A tyrosine stands out from one helix of the target, a bacterial four helix bundle protein, on a face where aromatic and aliphatic side chains lie among charged ones. The starting design, an 85-residue minibinder, lays its first and third helices along that face.

Target sequence: MNYEELNVFKESHKFVLEIYKITETFPNEEKFRLVDQLIRASYSIPSNIAEGNSRNTTKDYINYLYNARGSANEIKYFLLLSKDLGYISMERYLELKTKIEDIIKMLNGLINSLKRKI

Starting binder sequence: SILARFARDFARFYDRIVLPILERFERENREIAGTPESEENEALARRLKRAKRRIERANREGDRDELERAIDDFADAFGEILARN

All structures here are modelled, and every verdict on binding is a prediction from a computed interface score, with nothing measured. Each mutant is a variant of the running best binder, initially the starting design, and is judged against it.

Replacing phenylalanine 78 with methionine gives a mutant that is far superior by the score. On the binder's third helix, the ring touches target Phe9 and Ala50, while methionine keeps only Phe9. Binder Ile21 now reaches target Ala50, and binder Glu68 pairs with target Lys21, so the flexible side chain may let the helices settle more comfortably. This becomes the running best.

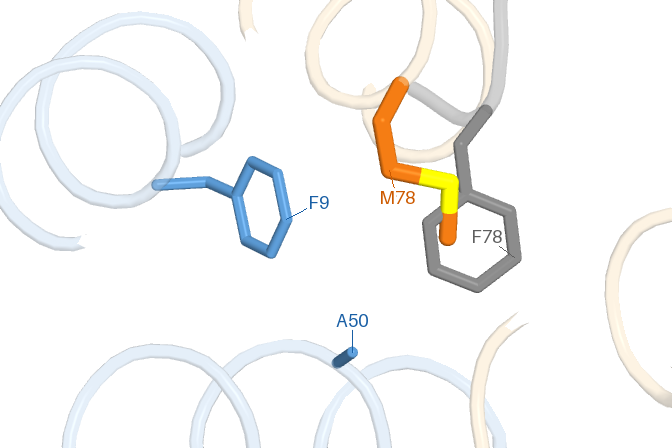
Phenylalanine 78 to methionine beside target Phe9 and Ala50, with the old side chain gray, the new one orange and target residues blue. Only one of the repeated predictions is pictured each time, with dashes for its possible hydrogen bonds; the description keeps to bonds found in a majority of the models.

Isoleucine 17 to threonine, on the first helix, leaves the score about level. Threonine still rests against target Glu51 and adds a hydrogen bond to it, which may only repay the cost of taking polar groups out of water. The running best stays.

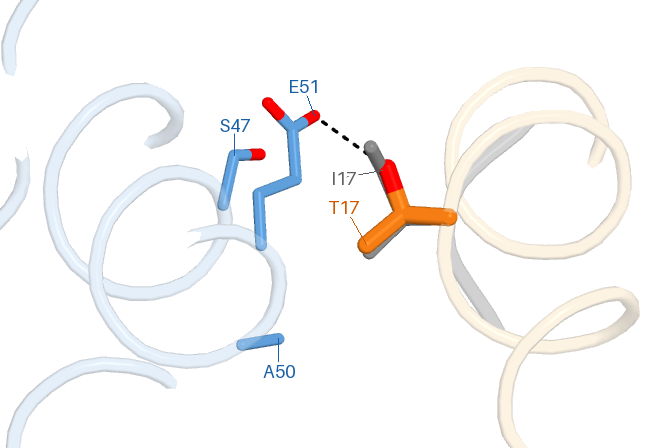
Isoleucine 17 to threonine, with target Ser47, Ala50 and Glu51.

Together, isoleucine 2 to leucine, phenylalanine 13 to methionine, glutamate 68 to aspartate and alanine 83 to arginine are far inferior by the score. Binder Phe13 lies against target Phe9, His13, Tyr43 and Ser47, of which methionine retains only Tyr43. The shorter aspartate also loses the salt bridge to target Lys21. Either loss could matter, but neither is isolated.

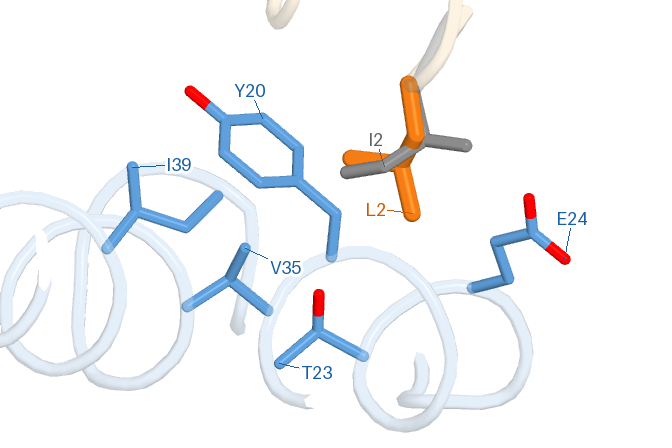
Isoleucine 2 to leucine near target Tyr20, Thr23 and Glu24.

Alanine 75 to glutamine is far inferior by the score. The third-helix alanine fits against target Lys10 and His13. Glutamine hydrogen-bonds to that histidine but leaves the lysine, and binder Phe13 loses its own contact with the histidine, suggesting too little room for a long side chain.

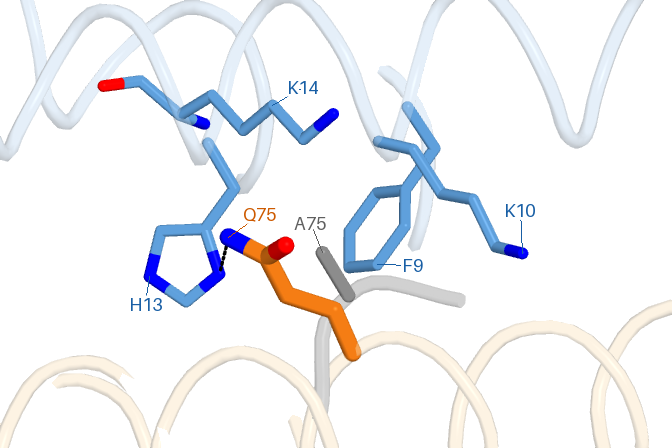
Alanine 75 to glutamine among target Phe9, Lys10, His13 and Lys14.

With aspartate 9 to alanine, the design is far inferior by the score. From the first helix, the carboxylate hydrogen-bonds to target Tyr20 and lies against target Tyr43. Alanine keeps only the latter contact, probably leaving the Tyr20 hydroxyl without a well-placed acceptor.

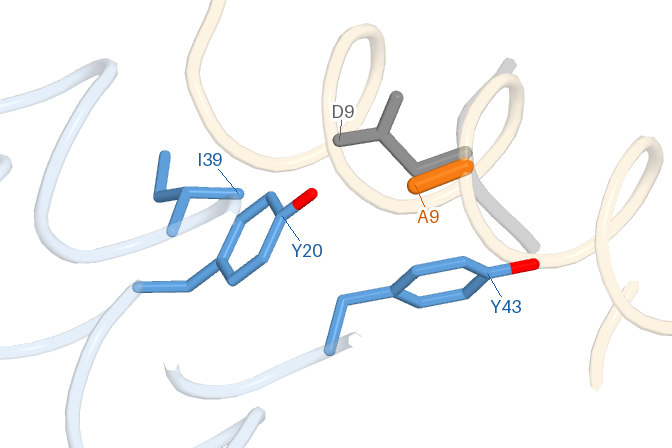
Aspartate 9 to alanine, with target Tyr20, Ile39 and Tyr43.

A mutant combining arginine 5 to histidine, phenylalanine 6 to glutamate, arginine 64 to asparagine and leucine 82 to valine is far inferior by the score. It removes the arginines that pair with target Asp36 and Glu24 and puts a charge where a ring meets target Tyr20. No reliable placement of the binder emerges, so its new contacts are unknown.

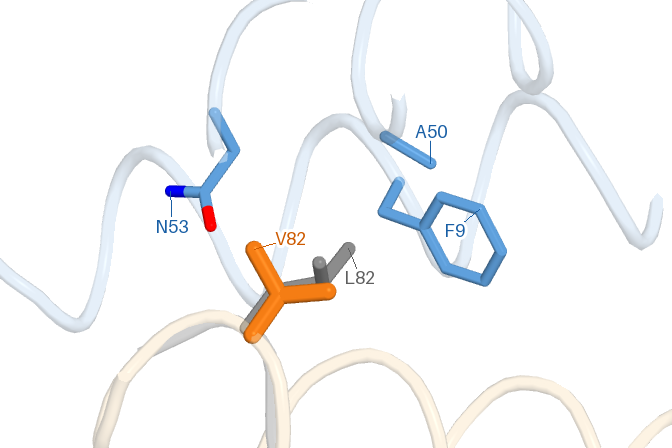
Leucine 82 to valine, overlaid on the earlier pose, with target Phe9, Ala50 and Asn53.

Leucine 82 to tyrosine, alone, is far inferior by the score. Near the end of the third helix, leucine nestles among target Phe9, Ala50 and Asn53, with a backbone hydrogen bond to the asparagine. The mutant cannot be positioned with confidence, perhaps because a long, rigid ring fits this niche poorly.

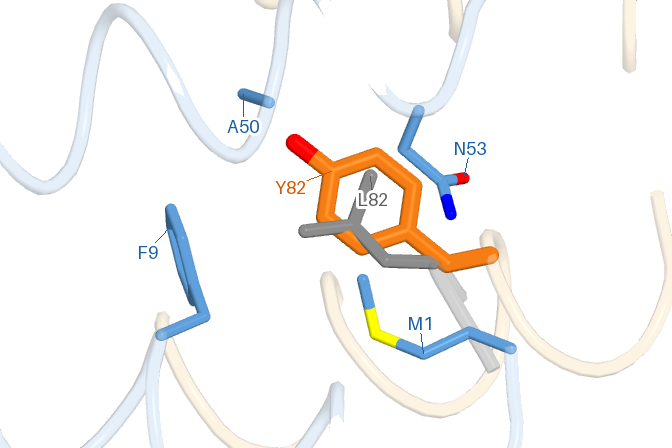
Leucine 82 to tyrosine near target Met1, Phe9, Ala50 and Asn53.

Changing phenylalanine 13 to threonine makes the design inferior by the score. The small side chain keeps target Tyr43 but gives up target Phe9, His13 and Ser47. A broad ring seems better able to span this aromatic patch from the first helix.

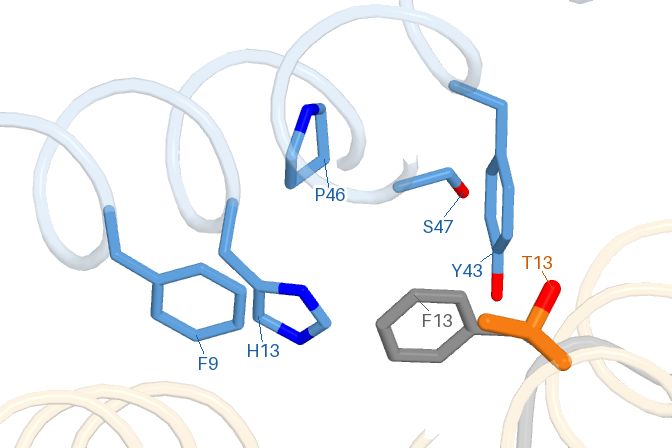
Phenylalanine 13 to threonine among target Phe9, His13, Tyr43 and Ser47.

The pair lysine 52 to glutamine and isoleucine 71 to asparagine is superior by the score. Binder Asn71, on the third helix, preserves the contact with target Leu17 and adds a hydrogen bond to target His13, which binder Phe10 now touches too. Position 52, on the second helix, has no lasting target contact before or after. The asparagine is thus the likelier cause, though it is not tested alone. Both replacements enter the running best.

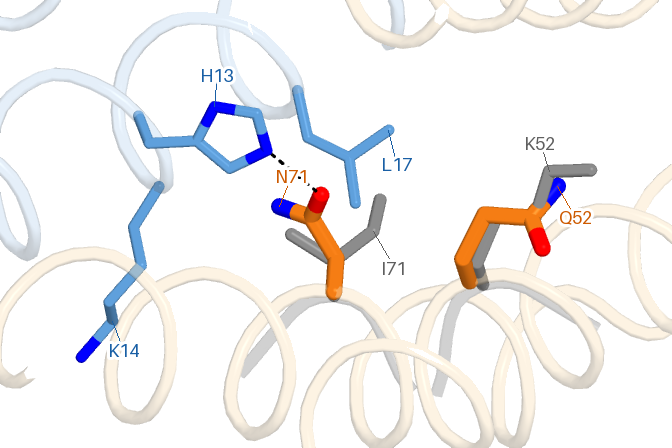
Isoleucine 71 to asparagine and lysine 52 to glutamine, with target His13, Lys14 and Leu17.

On this new background, isoleucine 17 to threonine is roughly equal by the score. It trades a contact with target Ser47 for packing and a hydrogen bond at target Glu51, apparently an even exchange, and is not kept.

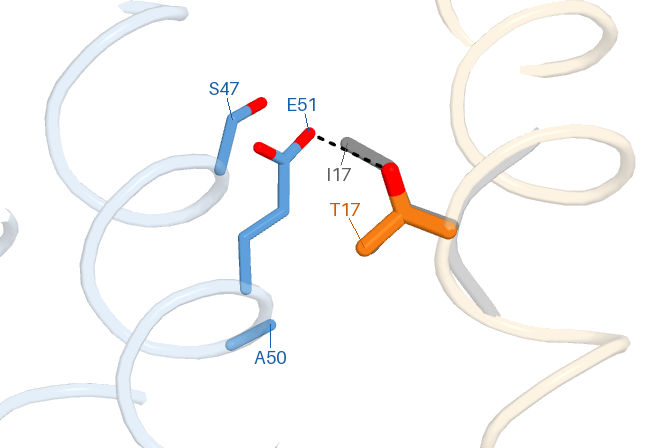
Isoleucine 17 to threonine beside target Ser47, Ala50 and Glu51.

When isoleucine 17 to threonine comes with valine 18 to alanine, glutamate 61 to arginine and glutamate 80 to isoleucine, the mutant is superior by the score. Binder Thr17 touches target Ala50 and hydrogen-bonds to target Glu51. Binder Ile80 gives target Leu6 a nonpolar partner where glutamate only grazes it, and binder Asp76 regains a salt bridge to target Lys10. Positions 18 and 61 make no persistent target contact. Since threonine alone changes little, the gain probably needs at least one of its companions. All four are carried forward.

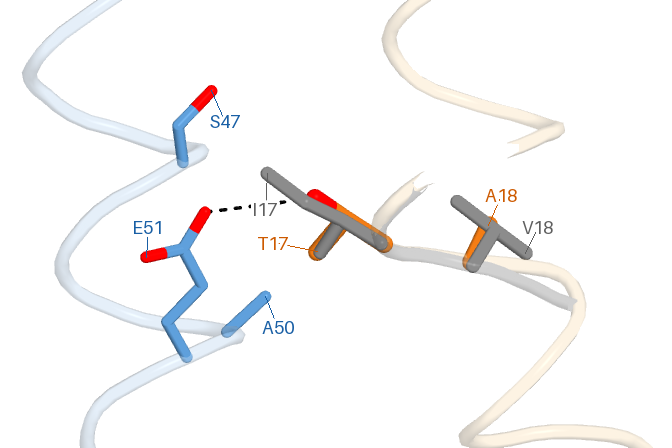
Isoleucine 17 to threonine and valine 18 to alanine, with target Ser47, Ala50 and Glu51.

Alanine 75 to phenylalanine proves far inferior by the score. The ring reaches target Phe9 and His13 but leaves target Lys10, while binder Arg5 and Asp9 lose their packing against target Tyr20. Glutamine here causes those same losses, so bulk at this spot may lever the first helix out of place.

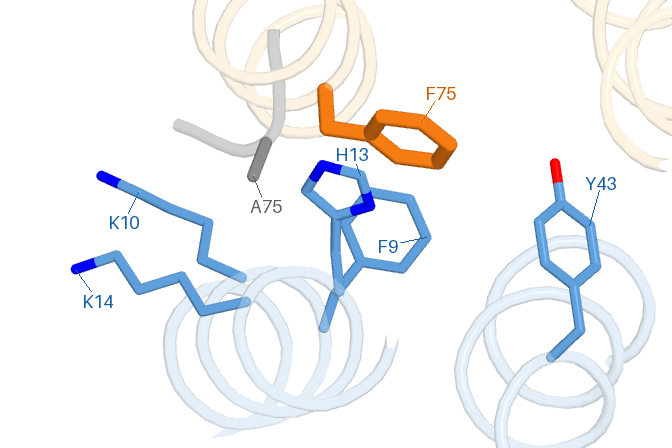
Alanine 75 to phenylalanine among target Phe9, Lys10, His13 and Lys14.

Isoleucine 2 to phenylalanine, phenylalanine 6 to valine, threonine 17 to arginine and methionine 78 to tryptophan are jointly far inferior by the score. The set shrinks the side chain covering target Leu17 and Tyr20 and enlarges those facing target Glu24, Glu51 and Phe9. The modelled complex is too uncertain to show which matters.

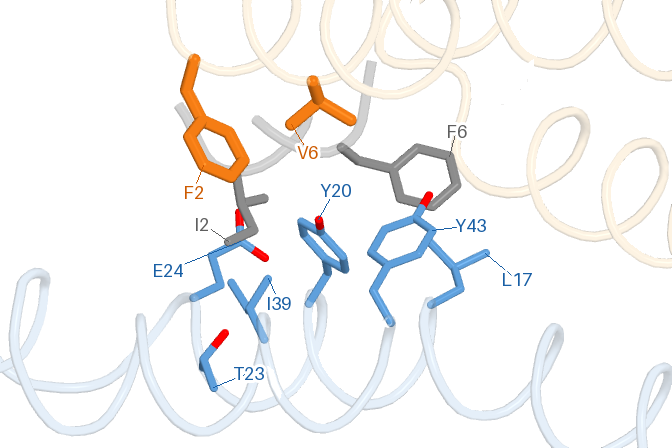
Isoleucine 2 to phenylalanine and phenylalanine 6 to valine, overlaid on the earlier pose, with target Leu17, Tyr20 and Glu24.

Combining arginine 5 to glutamate, leucine 67 to isoleucine, leucine 82 to phenylalanine and alanine 83 to methionine yields a mutant far inferior by the score, with no dependable pose. In the old arrangement, glutamate would face the like charge of target Asp36, and a ring would again occupy the leucine's niche by target Phe9. Both are plausible causes, and neither is separated from the rest.

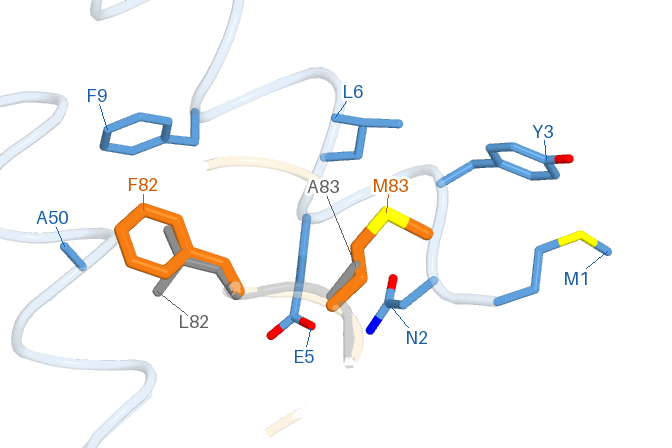
Alanine 83 to methionine and leucine 82 to phenylalanine, overlaid on the earlier pose, with target Asn2, Phe9 and Ala50.

Phenylalanine 6 to glutamine with phenylalanine 74 to leucine is far inferior by the score. The first ring covers target Leu17 and Tyr20, and the second meets target His13. Losing this aromatic surface may be why the binder finds no clear placement.

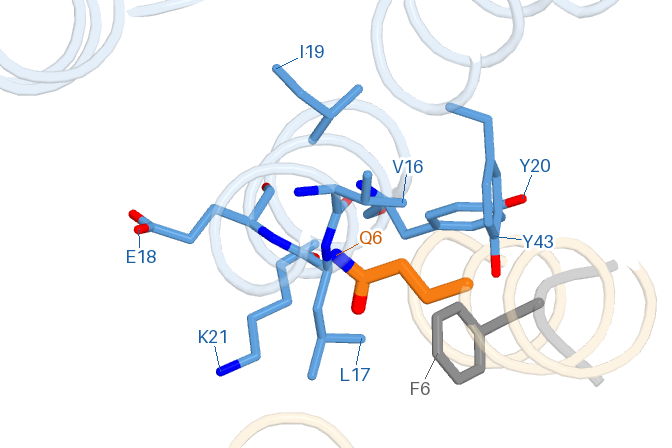
Phenylalanine 6 to glutamine, overlaid on the earlier pose, with target Leu17, Tyr20 and Tyr43.

By the score, phenylalanine 10 to arginine is far inferior. The first-helix ring rests on target His13, whereas arginine finds no stable partner. The binder shifts, losing packing at target Tyr20 and Leu17, which suggests that a long, charged side chain is poorly tolerated here.

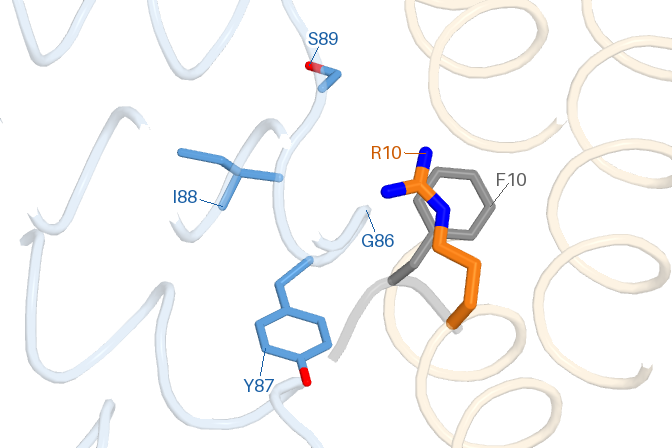
Phenylalanine 10 to arginine, with the old binder overlaid on the new pose, near target Gly86, Tyr87, Ile88 and Ser89.

The mutant carrying phenylalanine 6 to leucine, aspartate 9 to glutamate, aspartate 76 to serine and leucine 82 to glutamine is far inferior by the score. It alters partners of target Tyr20, removes the charge paired with target Lys10 and makes a neighbour of target Phe9 polar. Without a trustworthy pose, the contacts cannot apportion the loss.

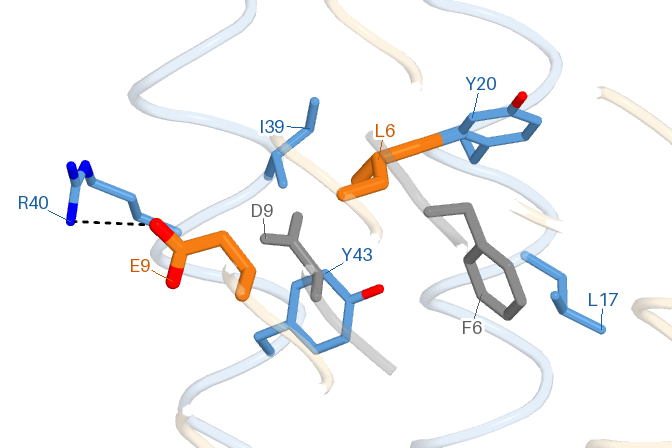
Phenylalanine 6 to leucine and aspartate 9 to glutamate, with target Leu17, Tyr20 and Tyr43.

Isoleucine 2 to phenylalanine, arginine 5 to methionine, phenylalanine 13 to asparagine and glycine 79 to tyrosine leave the design far inferior by the score. The salt-bridge partner of target Asp36 and a ring against target Phe9 and His13 disappear, and bulk arrives where glycine only brushes target Leu6 and Phe9. Any of these may contribute, and the binder's position is unresolved.

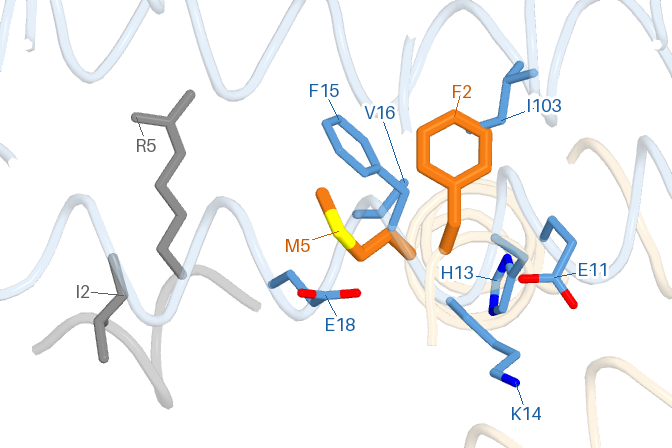
Isoleucine 2 to phenylalanine and arginine 5 to methionine, overlaid on the earlier pose, with target His13, Lys14, Phe15 and Glu18.

The best design overall carries Thr17, Ala18, Gln52, Arg61, Asn71, Met78 and Ile80. It is far superior to the start by the score, and its interface is predicted with confidence.

Final binder sequence: SILARFARDFARFYDRTALPILERFERENREIAGTPESEENEALARRLKRAQRRIERANRRGDRDELERANDDFADAMGIILARN

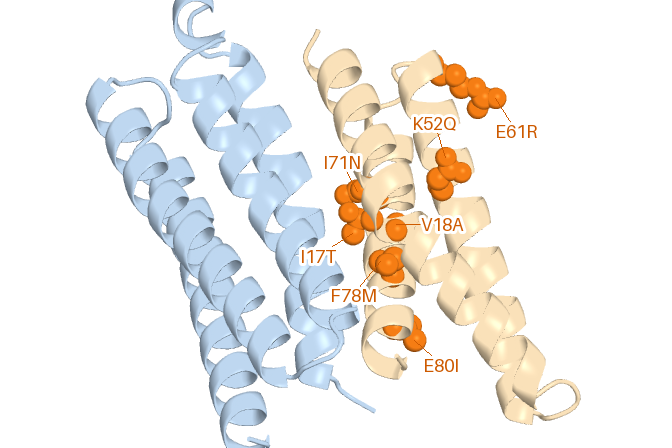
The whole final complex, with the target pale blue, the binder pale orange and side chains that differ from the start as orange spheres.

The predictions favor a binder that covers target Phe9, His13, Leu17 and Tyr20 with closely fitted nonpolar side chains and well-placed hydrogen bonds. On the binder's first helix, single replacements support phenylalanines at 10 and 13 and an aspartate at 9 for the hydroxyl of target Tyr20. On the third helix, they support a small alanine at 75, a flexible methionine at 78 and a leucine at 82.

With evidence only from combined replacements, the predictions also favor binder rings at 6 and 74, an asparagine at 71 facing target His13, an isoleucine at 80 against target Leu6, and charges at 5, 64, 68 and 76 that complement target Asp36, Glu24, Lys21 and Lys10. Binder position 17 accepts either isoleucine or threonine. For stronger predicted binding, avoid bulk at 75, tyrosine at 82, arginine at 10, and trimming away the carboxylate at 9 or the ring at 13.